The target was a RadC-like DNA repair protein from Novosphingobium.

Target sequence: MLSRDFPPLLADMMGPLAREVLLIAYLDTHGHALGHVFLGGEDANAVHGRYRPLIAPALRLGAAGFLLAHNHPSGDPRPSAADIRATHGLQALGRALELEFADHLVVGGRQVTSMRACGLLGGRIERRRRAA

Starting antibody Fv: VH: QVQLVQSGAEVKKPGASVKVSCKASGYIFTRRPIHWVRQAPGQGLEWMGWIRPVNGNTNYAQKVQGRVTMTADTSTSTAYMDLRSLRSDDTAVYYCARTLGFITIGVWGQGTTVTVSS VL: DIVMTQTPLSLSVTPGQPASISCKSSQSVLNFLGLIRLYWYLQKPGQPPQLLIYEASKRASGVPDRFSGSGSGTDFTLKISRVEAEDVGIYYCMQDLQAPETFGQGTKVEIK

Structure prediction before any mutation:
């Protein structure tokens, strides 16, 4: 089960890495991980424009949604413009397939930034869905 | 439109078994778990468990553990709840329900009345 | 198991008047993602339950705005600003933070 200890665990695991690593956790309705994928190096770079490999395991697992996490080797925990664009693309694809986008966590050094908490995914998109 | 259509009412004697069906339509059946909830006459709602049709995994409430089997037939988009060794206190309306986003129990079937009496 | 306790168990309301139902959980129902795992259902006479409120305060699709939910921690409230004849039935709170999912005892709302 993912818990309040998950962001500190990510910082310990991913913060020291010299290369960018992408974690995708596939979640049930209770927030339990049904599975996960780690992508590193060239694989992490290659998936920014190709969403299908990221979503397919969610469908096979019968997931309710998914969570992203990645690290910045620089130690800067702030999401980049490219991170934000990729996040919005995955939210849109998830919405079309009835998959919830739980959060995108960015690890920089010992810090973890939640894009949901920063209003970078939940604000406008959630307001639009609720208004509709 | 998501719909869950359940099998008809059943009358059973103590010790018998009952198998309730729940036919799903309006979505891809393997993408969402099916929950089962029952309601004894004049009483509240009691969760019984779930099945994940994509792989057949289940989780049962402790009270019915050992007496219940939940299955799914992906070729017919139908979930089943089989309750064995029936007792009079198993008399209830049995509901199937589907998840909705992160909501565990979002869309309900119409219910199936099961009466267990001598 | 998480115990859900509703009060009152029965409520008679003059049409057009407000109604308020309390639900208390035996422990917090807030998950890792900051989602409050608290729901309200209405079971109208002769019908299956239907979802009214999720995440303690968000109305499900098609639910009139006279229904509102509030609360945090372990104390939650469902309010109906003006009760109408179609609101008659039994209201249940429910948690799905952890299995087993559990419901309150129900609150029967009637028109007097």

All structures and effects on binding described here were computed, and none was measured.

Round 1 introduced p.Leu35Phe in CDR-L1 of the light chain (LC; it and the heavy chain, HC, are each numbered sequentially). The leucine had made no steady contact with the target. Predicted affinity was higher, and the variant became the running best. The new ring rested against target Ala102 and Arg116, while LC Leu33 lost its contact with Ala102. The larger, flatter side chain probably reached a surface that leucine could not.

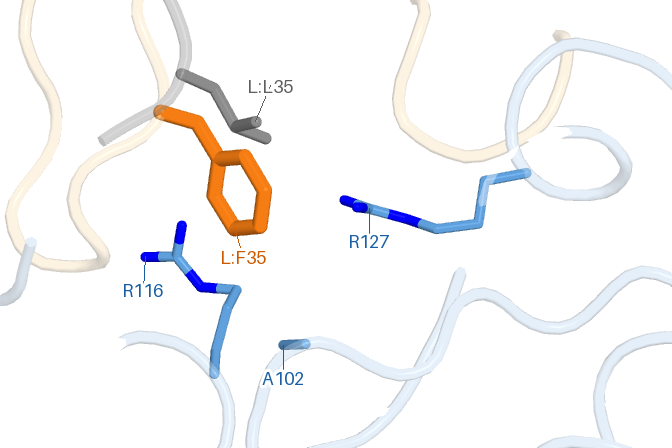
LC p.Leu35Phe, with the old side chain in gray, the new one in orange, and target Ala102, Arg116 and Arg127 in blue. The close-ups each come from a single predicted structure, whose polar contacts are dashed; the discussion ignores those that don't recur across predictions.

Round 2 combined HC p.Phe102Leu in CDR-H3 with LC p.Glu101Ser in CDR-L3. The phenylalanine had nestled among target Leu27, Thr29, Ala64, Gly65, Glu100 and Ala102, and the glutamate had hydrogen-bonded to target His30. The pair was predicted to weaken binding greatly and was dropped. The variant could not be placed reliably on the target. Loss of the ring, the hydrogen bond or both could have been responsible.

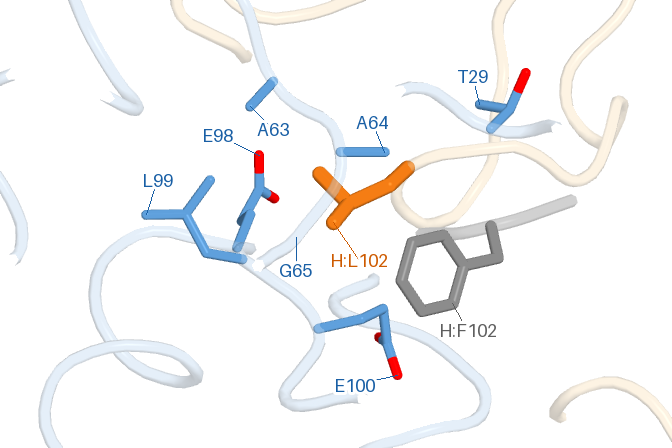
HC p.Phe102Leu, overlaid on the earlier design's pose, near target Thr29, Ala64, Gly65 and Glu100.

In round 3, HC p.Phe102Lys alone replaced the same ring, which had lain in the patch around target Ala64 and Gly65. Predicted affinity was far lower, and the running best stood. No dependable binding arrangement emerged. A flexible, charged side chain was probably a poor substitute for a broad nonpolar face, even with target Glu100 nearby.

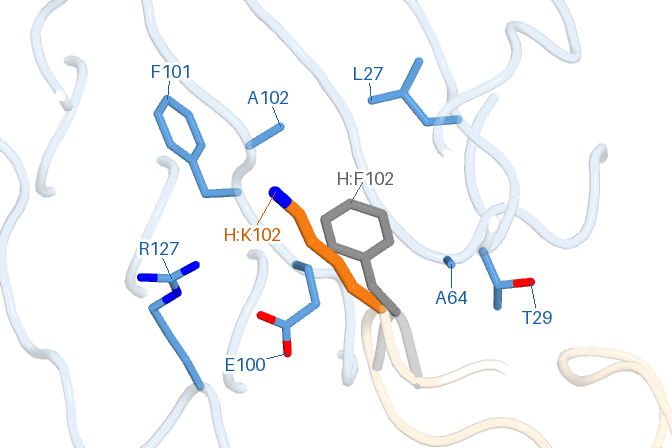
HC p.Phe102Lys, overlaid on the earlier design's pose, near target Leu27, Thr29, Ala64, Glu100 and Ala102.

Round 4 paired HC p.Thr104Asn in CDR-H3 with LC p.Glu101Asn. The original residues had formed hydrogen bonds to target Thr29 and His30, respectively. Together the mutations were predicted to weaken binding sharply, and neither was kept. The complex was too uncertain for new contacts to be read. Asparagine can also form hydrogen bonds, so this target loop may have required a particular reach or charge, although the two effects could not be separated.

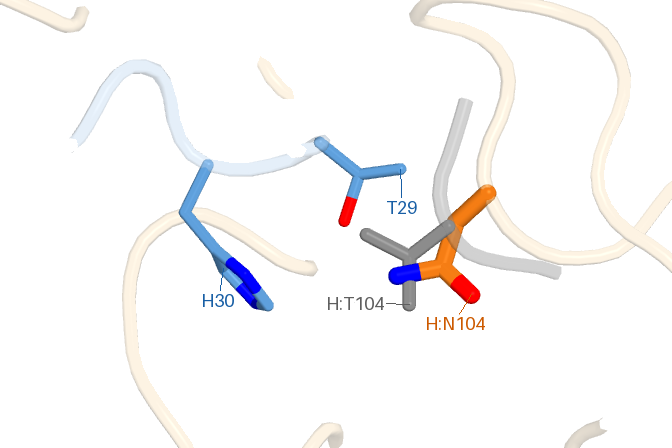
HC p.Thr104Asn beside target Thr29 and His30.

Round 5 tested LC p.Glu55Arg in CDR-L2 with LC p.Leu97Tyr in CDR-L3. The glutamate had lacked a steady partner on the target, and the leucine had only grazed target His30. Predicted affinity was essentially unchanged, so the running best remained. The arginine lay near the like charge of target Arg116, the tyrosine still only brushed His30, and LC Phe35 lost contact with target Ala102. Neither new side chain appeared to add a useful interaction.

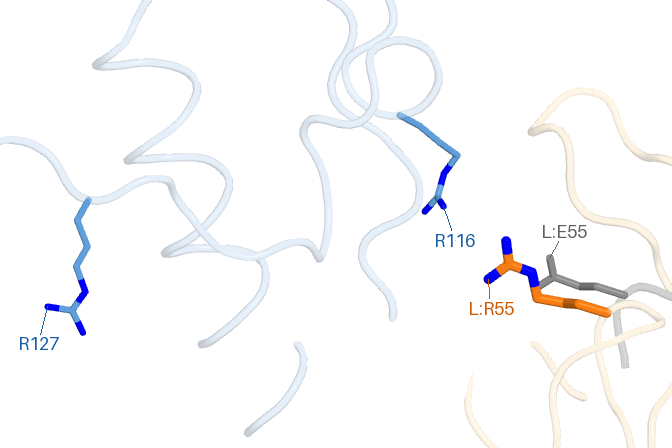
LC p.Glu55Arg with target Arg116 and Arg127.

Round 6 made LC p.Phe32Trp in CDR-L1, where the phenylalanine of the running best had touched target Ser3 and Phe6. The mutation was predicted to strengthen binding greatly and was carried forward. Tryptophan spread across target Leu2, Ser3, Arg4, Phe6, Pro7 and Leu67. Elsewhere, HC Arg32 and HC Arg52 gained hydrogen bonds to the backbone of target Ala63 and Gly62, respectively. The larger indole probably covered this largely nonpolar patch more fully, and may have helped seat the HC loops as well.

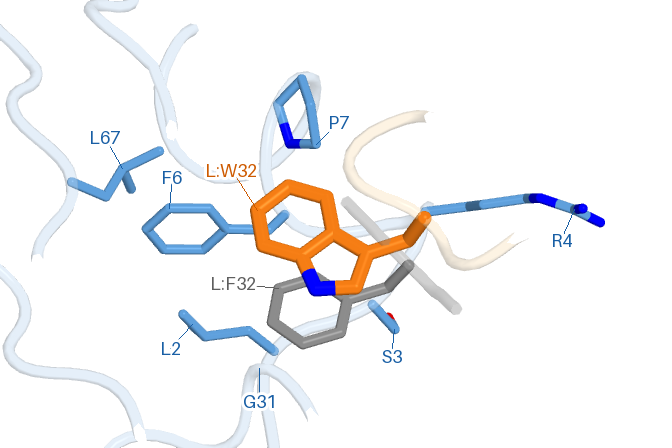
LC p.Phe32Trp among target Leu2, Ser3, Arg4, Phe6, Pro7 and Leu67.

In round 7, LC p.Phe35Tyr added a hydroxyl to the ring that had contacted target Ala102 and Arg116. Predicted affinity stayed about level, and phenylalanine was retained. Tyrosine kept the contact with Arg116 but not with Ala102, suggesting that an aromatic face against the arginine was the more important feature.

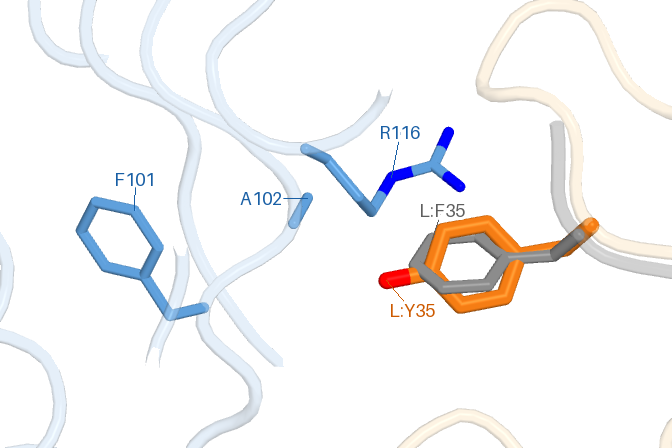
LC p.Phe35Tyr with target Phe101, Ala102 and Arg116.

Round 8 brought HC p.Arg52Gln to CDR-H2. The arginine had lain against target Leu34 and hydrogen-bonded to the backbone of target Gly62. The variant had much lower predicted affinity and was set aside. Glutamine preserved the hydrogen bond but lost Leu34. Although HC Phe102 gained contact with target Thr29, the bonds from HC Arg32 to target Ala63 and from HC Thr104 to Thr29 disappeared. Arginine's length or charge may therefore have supported the fit of the neighboring loops.

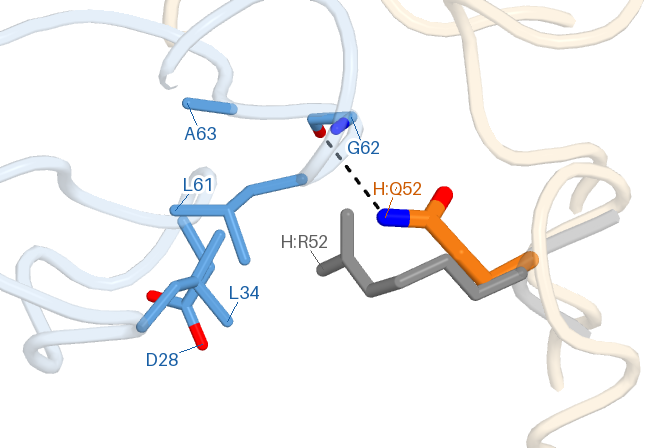
HC p.Arg52Gln near target Asp28, Leu34, Gly62 and Ala63.

Round 9 examined LC p.Asp96Gln, at a CDR-L3 residue that had made only marginal contact with target His30. It was predicted to weaken binding severely, and the aspartate stayed. No reliable placement of the variant was obtained. So slight a contact did not explain the loss, though a role in shaping the loop was possible.

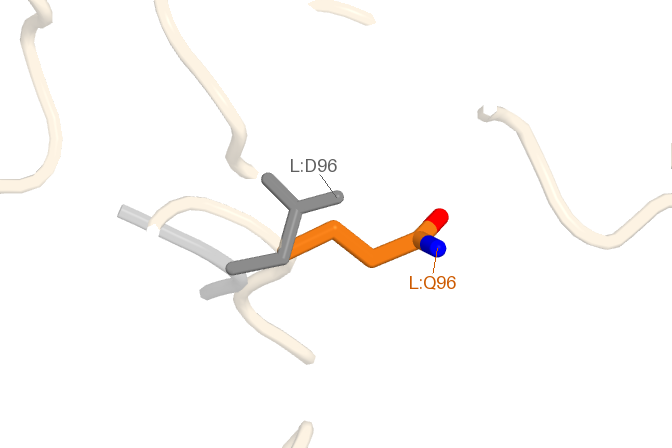
LC p.Asp96Gln, with no target residue close enough to be drawn.

In round 10, HC p.Arg31Tyr changed a CDR-H1 residue that had rested on target Leu59. There was no appreciable shift in predicted affinity, and the mutation was not adopted. Tyrosine also lay against Leu59. LC Trp32 gained a hydrogen bond to the backbone of target Gly31 but lost contact with target Pro7, and HC Arg32 lost its bond to target Ala63. Either an arginine's nonpolar stem or an aromatic ring apparently sufficed against this helix.

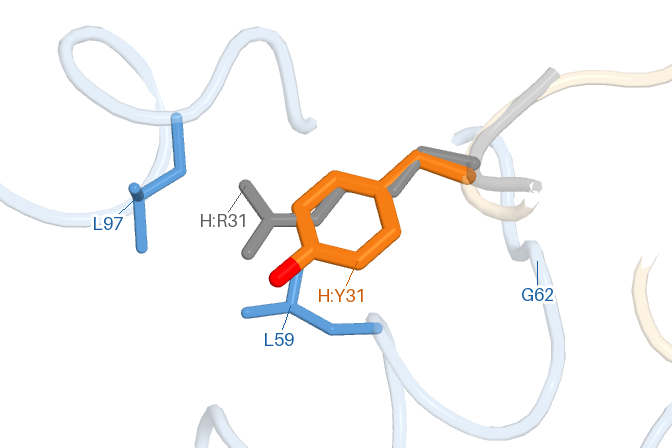
HC p.Arg31Tyr with target Leu59, Gly62 and Leu97.

Round 11 applied HC p.Arg52Tyr to the arginine that had spanned target Leu34 and the Gly62 backbone. Predicted affinity was far lower, leaving the running best in place. Tyrosine maintained both interactions and also pressed against Gly62, while HC Phe102 gained contact with target Thr29. However, the same HC Arg32 and HC Thr104 hydrogen bonds were lost as in round 8, along with a salt bridge between HC Arg98 and target Glu98. Reproducing the local contacts was thus insufficient, perhaps because both replacements disturbed the wider HC interface.

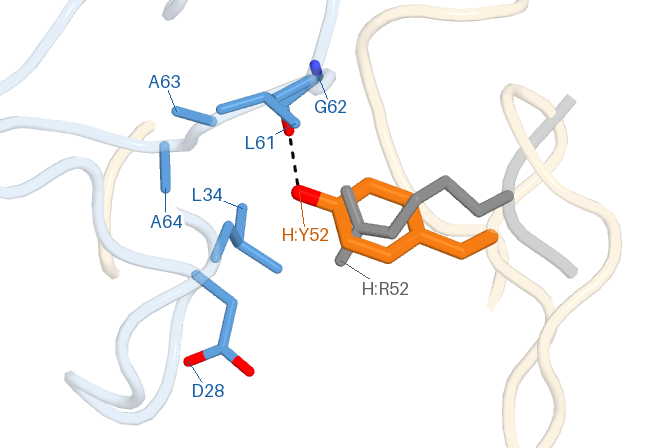
HC p.Arg52Tyr near target Asp28, Leu34, Gly62 and Ala63.

Round 12 tested LC p.Leu97Ser, at the leucine that had only skimmed target His30. This mutation was predicted to weaken binding greatly and was discarded. Serine touched His30 just as lightly, but HC Arg52 lost its hold on target Leu34 and Gly62. New hydrogen bonds ran from HC Arg31 and LC Trp32 to the backbone of target Leu97 and Gly31, respectively, and LC Phe35 reached target Arg124, yet these did not compensate. Since tyrosine had been tolerated in the round 5 pair, bulk at LC position 97 may have braced the binding loops.

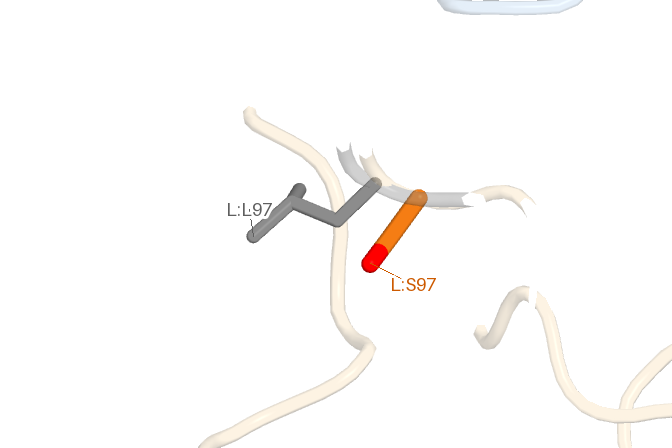
LC p.Leu97Ser, with no target residue near enough to appear.

Round 13 made HC p.Phe102Leu on its own. In the running best, the ring had contacted target Leu27, Asp28, Ala64, Gly65, Glu100 and Ala102. Predicted affinity was lower, so phenylalanine was kept. Leucine reached only Ala64 and Glu100, and HC Arg32 lost its bond to target Ala63. The smaller side chain probably filled the site incompletely. The loss was milder than in round 2, but that variant had both carried LC p.Glu101Ser and lacked LC Trp32, so the difference had no single assignable cause.

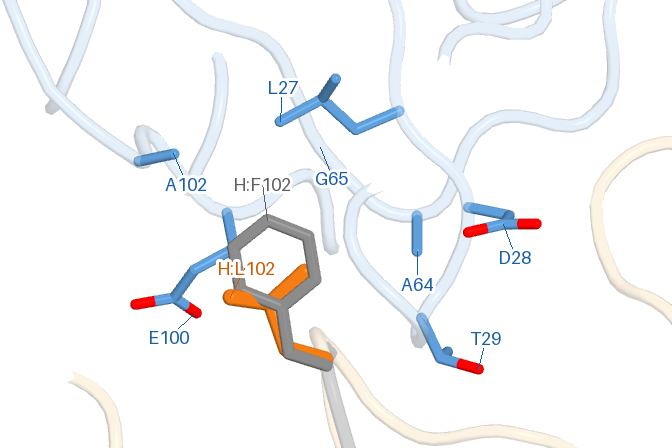
HC p.Phe102Leu among target Leu27, Asp28, Ala64, Gly65, Glu100 and Ala102.

Round 14 joined HC p.Thr99Pro in CDR-H3 with LC p.Ala99Glu in CDR-L3. The threonine had rested against target Thr29, and the alanine had scarcely reached target His30. The pair was predicted to strengthen binding and entered the running best. Proline preserved the Thr29 contact, while glutamate lay against His30. Proline may have stiffened its loop, and the longer glutamate may have complemented the histidine, but neither mutation was tested alone.

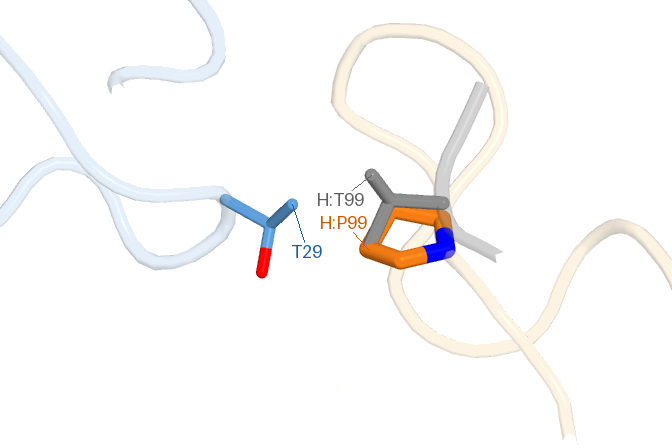
HC p.Thr99Pro beside target Thr29.

The best design overall carried LC p.Phe32Trp, LC p.Leu35Phe, LC p.Ala99Glu and HC p.Thr99Pro. Its predicted affinity was far higher than that of the starting antibody, and its interface was modeled with confidence.

Final sequence: VH: QVQLVQSGAEVKKPGASVKVSCKASGYIFTRRPIHWVRQAPGQGLEWMGWIRPVNGNTNYAQKVQGRVTMTADTSTSTAYMDLRSLRSDDTAVYYCARPLGFITIGVWGQGTTVTVSS VL: DIVMTQTPLSLSVTPGQPASISCKSSQSVLNWLGFIRLYWYLQKPGQPPQLLIYEASKRASGVPDRFSGSGSGTDFTLKISRVEAEDVGIYYCMQDLQEPETFGQGTKVEIK

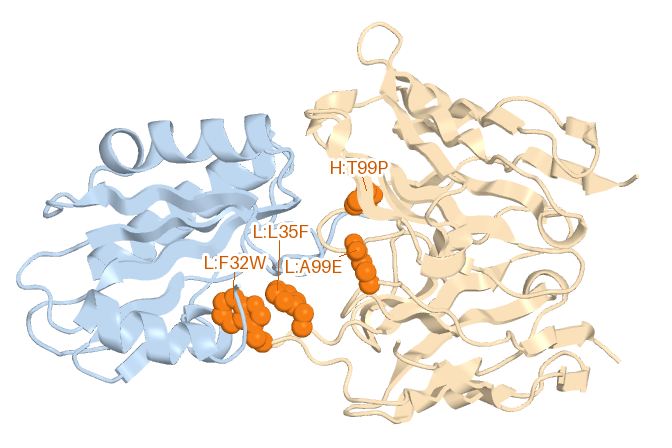
The whole final complex, with the target in pale blue, the binder in pale orange, and side chains that differ from the start as orange spheres.

For this target, the predictions favored aromatic side chains at three sites: tryptophan at LC 32 over the target's N-terminal patch, phenylalanine at HC 102 against the surface around target Ala64 and Gly65, and phenylalanine or tyrosine at LC 35 beside target Arg116. They also favored arginine at HC 52, next to target Leu34 and Gly62. Around target Thr29 and His30, they preferred HC Pro99 with LC Glu99, and the hydrogen-bonding HC Thr104 with LC Glu101, although this evidence came only from paired mutations. HC Arg32 and LC Arg37 bonded to the target backbone but were never varied, while HC 31 accepted arginine or tyrosine. The predictions argued against leucine or lysine at HC 102, glutamine or tyrosine at HC 52, glutamine in place of LC Asp96 and serine in place of LC Leu97, even though those last two residues hardly met the target.